Fitting a nanobody to a helical surface on a DUF2949 protein

A patch of aromatic and aliphatic side chains, mixed with a serine, a lysine and a glutamate, poses a double problem: a binder has to cover the greasy surface while leaving the polar groups with hydrogen-bond partners. Here that patch lies mostly on helices of a DUF2949 domain-containing protein from Prochlorococcus, and the binder is a nanobody. Every structure and binding effect below is computed, not measured.

Target sequence: MVHSSQPPGMPSDELCLYLKRKFALTDKAIELGIKKSIEENAPLSIILWSYGLITVSQYQTLLDWINQN

Starting nanobody: QLQLVESGGGLVQPGGSLRLSCAASGFIFSKANMAWVRQPHGKGLEYIATIDSDGKLKWYSDSVKGRFTISRDNAKNTLYLQMNSLKPEDTAMYYCAKTTPITEDDPGKLYKGQGTQVTVSS

Folding the sequences together gives this model.
């Protein structure tokens, strides 16, 4: 399992599946998030929260999932 | 009209401290998530800290974690960044930032002010 914060760039397939299944994000929303993560040099998790695609509660849930193995 | 005005930058020695402020207007500050981003000369933007609307959830990049503290005062419509143990690599233009939501019809936008320069040099 991936440790700590992810660098900007392409998320793993596992992360993408988790985002779709857990938070009902569309492929389009994830693609936009990835683009901004690269352009703004920030983790995808922060971008998703910052741009309102996930709530504060969902963001905390995502961090917990990322930090577990 | 959305305005973000940063202040508090300057020249400081390594190991020093600075406190940045951002005066916000033109939107409901108390309902907005806010961030500090920085841009070293000739390089891209870097998210360094974020804070939720009521100040309970904060995030820091690994480059500043433990040295910088983001805070907000919703009564004064002001965002803050306390910077301690400053290093030469912290030299950059610092921006207060607000994003708009990504929706079906809007890819979202990052708004930032004009910035305040922080220079860390002996």
């Amino acid at each position: 399992m991936v440790h700590s914060s992810q660098p900007p760039g392409m998320p793993s397939d596992e992360l993408c599946l988790y985002l779709k299944r857990k938070f009902a994000l569309t492929d389009k929303a994830i693609e936009l998030g990835i683009k901004k993560s690269i352009e703004e040099n920030a983790p995808l998790s922060i971008i998703l929260w910052s741009y309102g695609l996930i709530t504060v509660s969902q963001y905390q849930t995502l961090l917990d999932w990322i930090n577990q193995n | 009209q959305l305005q973000l005005v940063e202040s508090g930058g300057g020249l400081v020695q390594p190991g020093g401290s600075l406190r940045l402020s951002c005066a916000a207007s033109g939107f409901i500050f108390s309902k907005a998530n806010m961030a500090w981003v920085r841009q070293p000369h000739g390089k891209g933007l870097e998210y360094i800290a974020t804070i939720d609307s009521d100040g309970k959830l904060k995030w820091y990049s690994d480059s500043v974690k433990g040295r910088f503290t983001i805070s907000r005062d919703n009564a004064k419509n002001t965002l803050y960044l306390q910077m301690n143990s400053l290093k030469p690599e912290d030299t950059a233009m610092y921006y207060c930032a607000k994003t708009t939501p990504i929706t079906e019809d809007d890819p979202g936008k990052l708004y930032k002010g004009q910035g305040t320069q922080v220079t860390v040099s002996s």

Numbering is sequential along each chain, with no antibody scheme. Initially, the nanobody's first two binding loops, CDR1 and CDR2, gather around target W49, its framework Y47 hydrogen-bonds to target E40, and its third loop, CDR3, covers target L32, K36 and Y51. Each design makes replacements in the parent sequence, the best nanobody so far, and they carry forward only if it improves.

In CDR2, I51 grazes target W49. In CDR3, I102 rests against target L32, K36, Y51 and L53, with a backbone-to-backbone hydrogen bond to Y51. Is binding expected to drop with I51S/I102Y?

Prediction: Yes, it drops. The nanobody has no reliable modelled placement, so contacts cannot explain the loss.

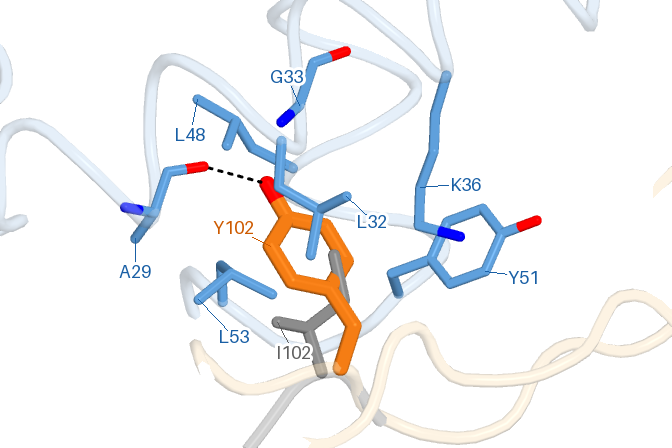
I102Y near target L32, K36 and Y51, with the old side chain gray, the new one orange and target residues blue. Only one of the repeated predictions is pictured each time, with dashes for its possible hydrogen bonds; a bond that most other predictions lack is treated as absent in the text.

N33 in CDR1 touches target W49, while D54 in CDR2 has no lasting contact. Is binding worse or better with N33I/D54E?

Prediction: Better, and both replacements enter the parent sequence. I33 meets target S50 as well as W49, while E54 stays unengaged. A hydrocarbon side chain plausibly suits the tryptophan ring better than an amide, though neither replacement is tested alone.

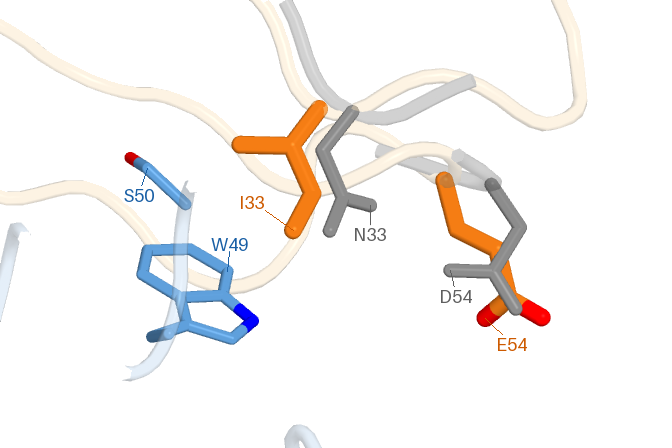
N33I/D54E with target W49 and S50.

I102 sits among target L32, K36, Y51 and L53, and L110, late in CDR3, skims target E40 and Y51. Where does I102Y/L110I stand against the parent sequence?

Prediction: Far behind. Y102 trades target K36 for A29, I110 leans on target E40, and binder P107 loses its backbone hydrogen bond to target K36. The bulky tyrosine may displace the loop, but L110I could also contribute.

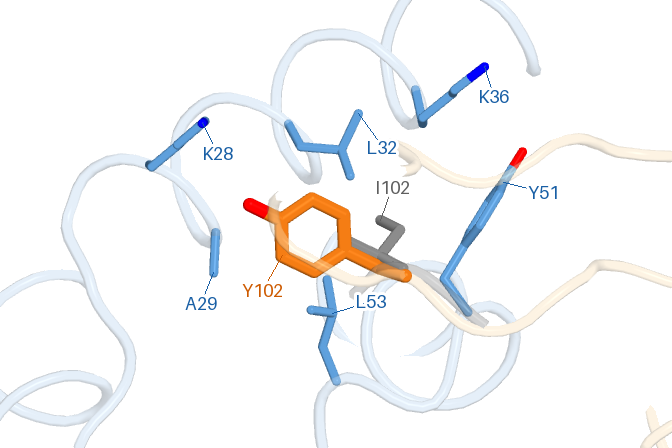
I102Y with target A29, L32, K36 and Y51.

I51 has only a glancing contact with target W49, as does CDR3's E104 with target K28. Does I51A/E104S bind more tightly, more loosely or the same?

Prediction: More loosely. A51 still brushes target W49, S104 has no stable partner, and binder P107 loses its hydrogen bond to target K36. These peripheral residues may help shape the loops.

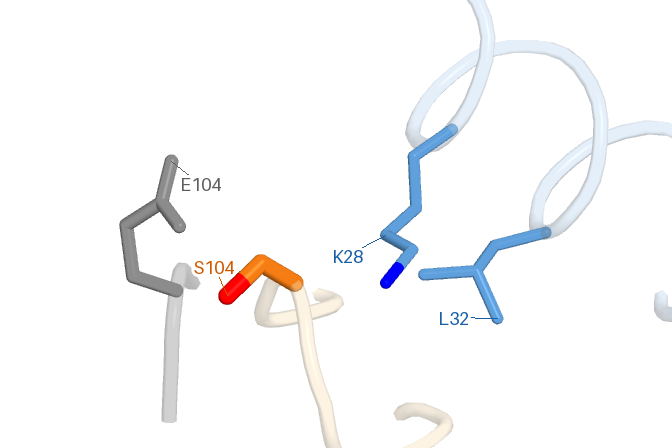
E104S with target K28 and L32.

In CDR3, P107 and G108 both hydrogen-bond to target K36 through their backbones, and P107 also touches target L32. Suppose P107H/G108A is introduced: is binding expected to fall?

Prediction: Yes, it falls. H107 loses steady contact, although A108 keeps its bond and reaches target Y51, and binder Y60 meets target V2. Proline's rigidity or glycine's unusual backbone freedom may be worth more than these additions.

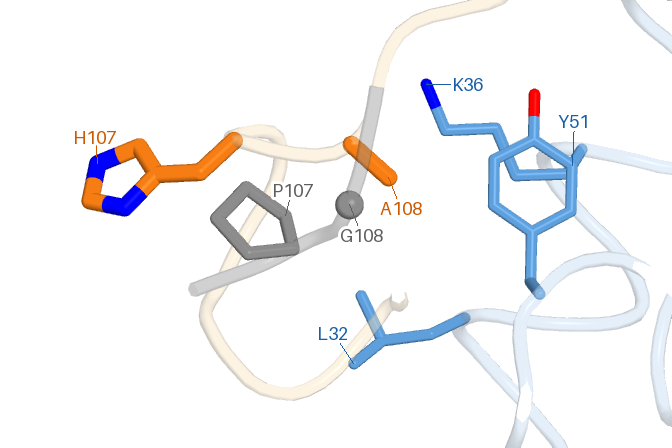
P107H/G108A with target L32, K36 and Y51.

T50, at the start of CDR2, lies against target W49, and I102 against target L32, K36, Y51 and L53. Is binding to the target worse or better with T50F/I102V?

Prediction: Worse. F50 contacts target I46 and S50 instead of W49, binder Y47 loses target I46, and V102 gives up target K36. The phenyl ring may be too large here, intruding on binder Y47.

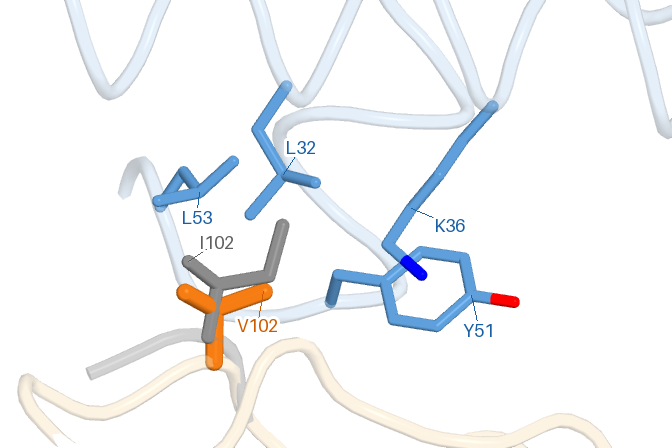
I102V with target L32, K36, Y51 and L53.

W59, just past CDR2, covers target P43 and I46, while E104 grazes target K28. How does W59T/E104T compare with the parent sequence?

Prediction: It falls far behind, with no dependable bound arrangement. Threonine probably cannot replace tryptophan's broad nonpolar face, though E104T may share the blame.

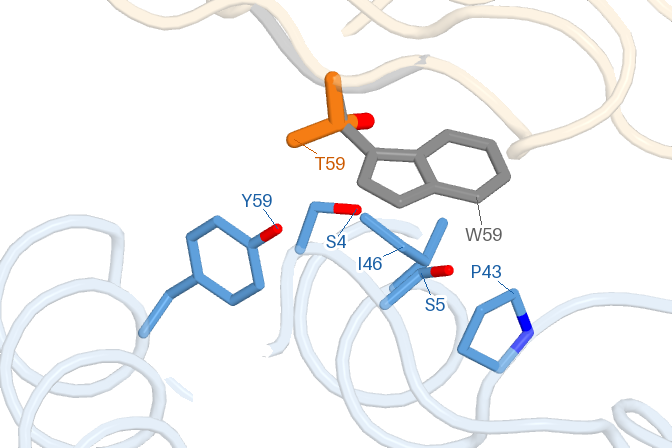
W59T laid onto the earlier design's pose, with target P43, I46 and Y59.

I33 contacts target W49 and S50, and L110 lightly meets target E40 and Y51. What is the verdict on I33N/L110P: tighter, looser or the same?

Prediction: Much looser, and the complex cannot be modelled with confidence. Restoring asparagine may sacrifice nonpolar contact, while proline may distort the CDR3 backbone.

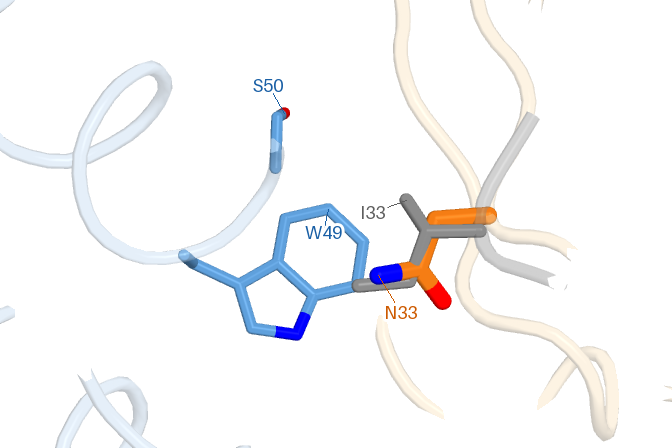
I33N with target W49 and S50.

T99, early in CDR3, hydrogen-bonds to the backbone of target S50 and touches target Y51. Would T99F be expected to weaken binding?

Prediction: Yes, it weakens. F99 lies against both target residues but has no hydroxyl to donate the hydrogen bond, a likely cause of the loss.

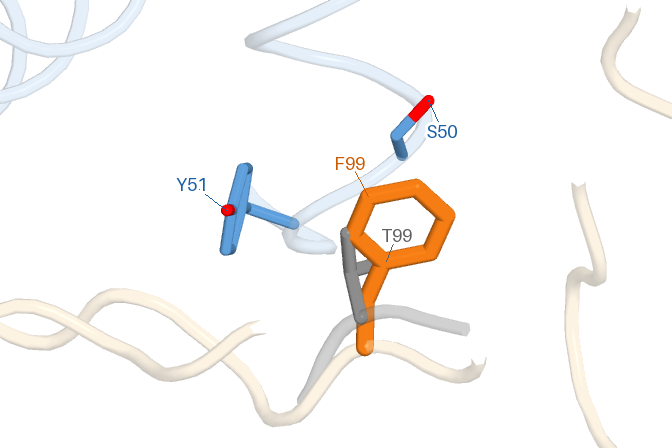
T99F with target S50 and Y51.

D52 in CDR2 rests on target W49. Is binding worse or better with D52G?

Prediction: Neither, it is about the same, so D52 stays. G52 hardly reaches target W49, suggesting that the aspartate's contact adds little overall.

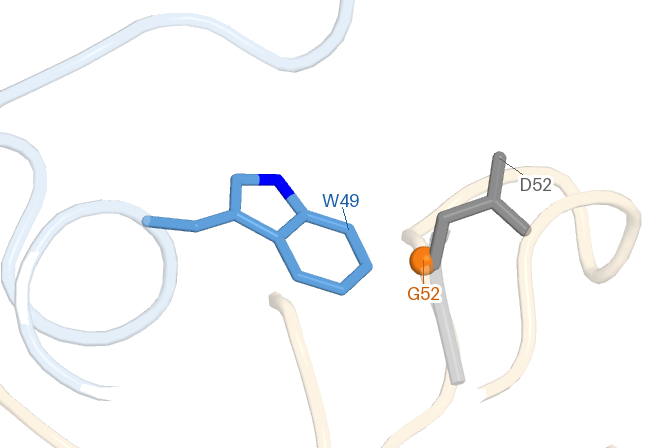
D52G with target W49.

G108 hydrogen-bonds through its backbone to target K36, and neighboring K109 skims target Y51. Where does G108W/K109V stand against the parent sequence?

Prediction: Behind it. W108 keeps the bond and spreads over target L32, G33, K36, Y51 and L53, while V109 remains peripheral. Binder Y47 gains target S50 but loses its hydrogen bond to target E40, binder P107 loses its bond to target K36, and binder I102 leaves target L32. The added bulk seems to disrupt more than it supplies.

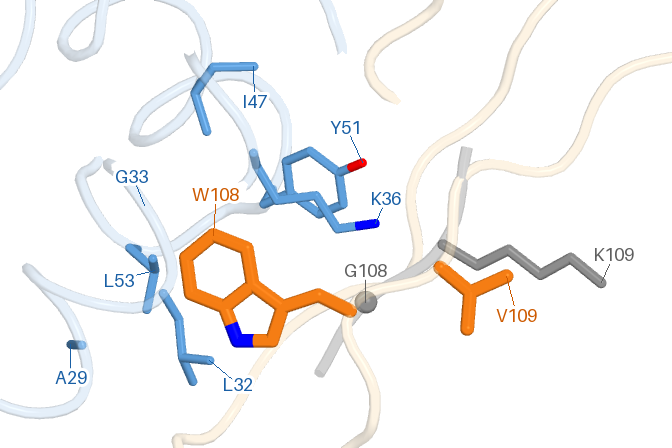
G108W/K109V with target L32, G33, K36, Y51 and L53.

K109 only just reaches target Y51. Is K109R tighter, looser or the same?

Prediction: About the same, and K109 stays. Arginine preserves both the positive charge and the marginal contact, which probably explains the tie.

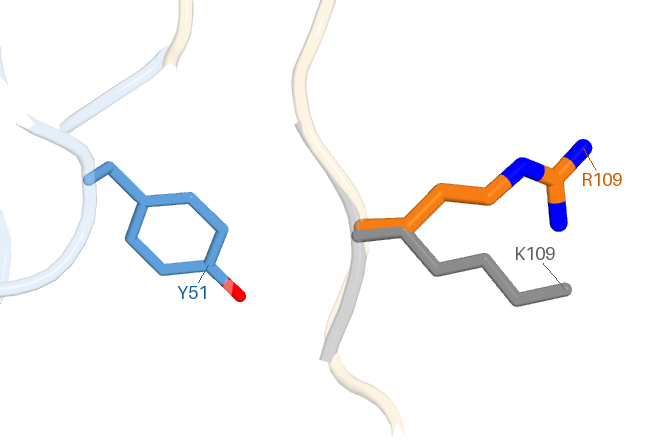
K109R with target Y51.

D52 touches target W49, and L110 brushes target E40 and Y51. With D52N/L110W, is binding expected to drop?

Prediction: Yes, sharply, and no trustworthy placement emerges. Since position 52 tolerates glycine, crowding by W110 is the likelier cause, though the pairing leaves this unproven.

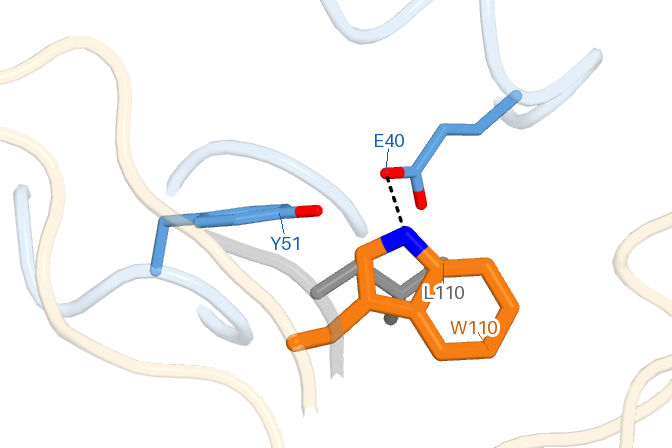
L110W with target E40 and Y51.

L57 in CDR2 contacts target W49, V56 and Y59, while I102 contacts target L32, K36, Y51 and L53. Is binding worse or better with L57V/I102V?

Prediction: Better, and both valines join the parent sequence. V57 keeps its partners and adds target Q60. V102 releases target K36 but retains the rest, including the backbone bond to target Y51. Shorter nonpolar side chains may let the surfaces settle closer, though the credit belongs to the pair.

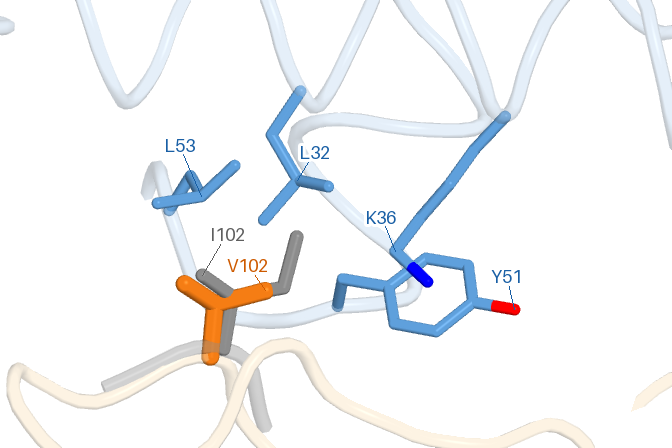
I102V beside target L32, K36, Y51 and L53.

D52 lies against target W49, and V102 against target L32, Y51 and L53. How does D52L/V102D compare with the parent sequence?

Prediction: It trails badly, without a credible bound structure. Burying a carboxylate among leucines and a tyrosine is probably costly, although D52L may also matter.

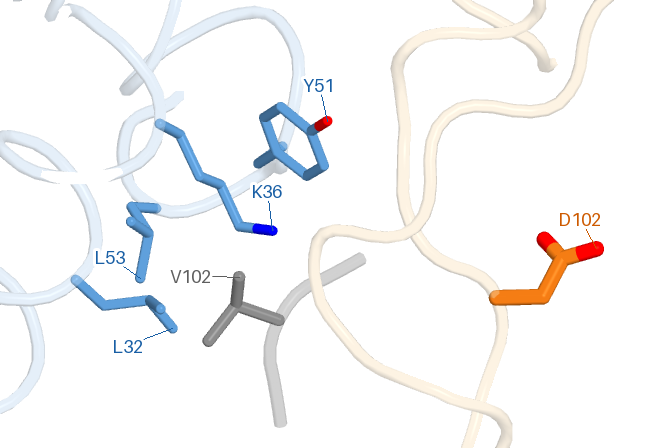
V102D laid onto the earlier design's pose, with target L32, Y51 and L53.

T99 now hydrogen-bonds to both the backbone and side chain of target S50, and nestles against target S50 and Y51. What is the verdict on T99A: tighter, looser or the same?

Prediction: Much looser, with the nanobody's placement left uncertain. Alanine lacks the hydroxyl and some of threonine's bulk, so it probably removes an anchor.

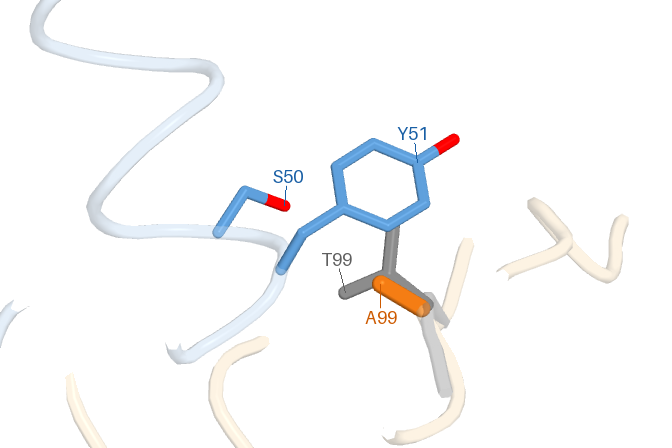
T99A laid onto the earlier design's pose, with target S50 and Y51.

The parent sequence still has T99, bonded to target S50 and touching target Y51. Assuming T99I instead, is binding expected to fall?

Prediction: Yes, steeply. I99 touches both target residues but forms no hydrogen bond. Isoleucine branches like threonine, so this points to the hydroxyl as the missing feature.

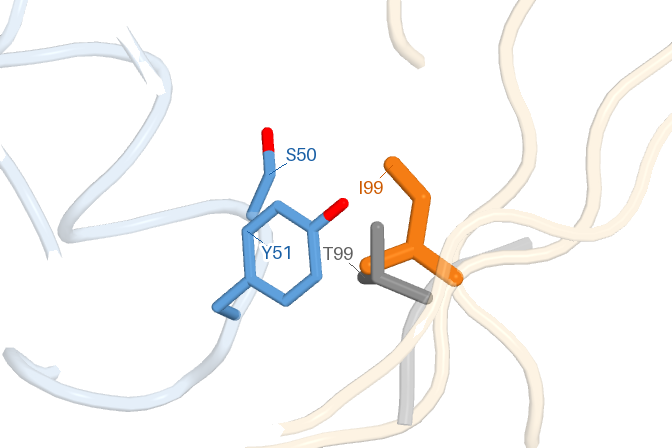
T99I with target S50 and Y51.

Binder T50 rests against target W49. Is binding worse or better with T50V?

Prediction: Better, and the replacement is kept. V50 holds the same contact with nearly the same shape, but has a methyl in place of the hydroxyl. That likely suits the tryptophan ring and avoids stripping water from a polar group.

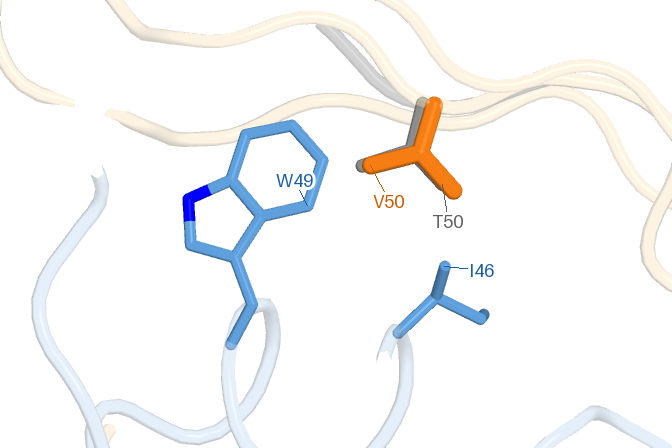
T50V with target I46 and W49.

The best design overall carries N33I/T50V/D54E/L57V/I102V. It is predicted to bind far better than the starting nanobody, and its interface is modelled with confidence.

Final sequence: QLQLVESGGGLVQPGGSLRLSCAASGFIFSKAIMAWVRQPHGKGLEYIAVIDSEGKVKWYSDSVKGRFTISRDNAKNTLYLQMNSLKPEDTAMYYCAKTTPVTEDDPGKLYKGQGTQVTVSS

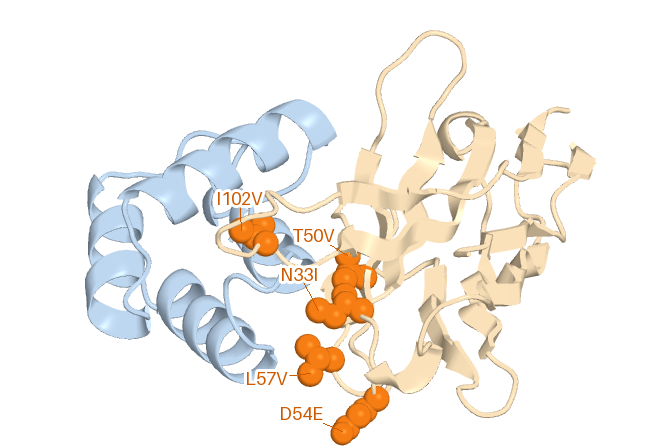
The whole final complex, with the target pale blue, the binder pale orange and side chains that differ from the start as orange spheres.

For this target, the predictions favor compact, branched nonpolar side chains: binder I33, V50 and V57 around target W49, and binder V102 against target L32, Y51 and L53. Of these, only V50 shows its benefit in isolation. Binder Y47 and W59 supply aromatic cover near target I46, while positions 52 and 109 tolerate glycine and arginine, respectively.

The predictions also favor keeping polar groups that have partners: binder T99 with target S50, binder Y47 with target E40, and the backbone of binder P107 and G108 with target K36. The two threonines make the clearest contrast. The hydroxyl at binder position 50 makes no bond to the target and is better replaced, whereas every replacement tried at 99 loses ground.

The changes to avoid are losing the hydroxyl of binder T99 and, on the less certain evidence of paired replacements, shrinking binder I51 or W59, altering binder L110, putting a negative charge at 102, or placing large rings at 50, 102 or 108. Extra contact is not predicted to pay when it costs existing hydrogen bonds.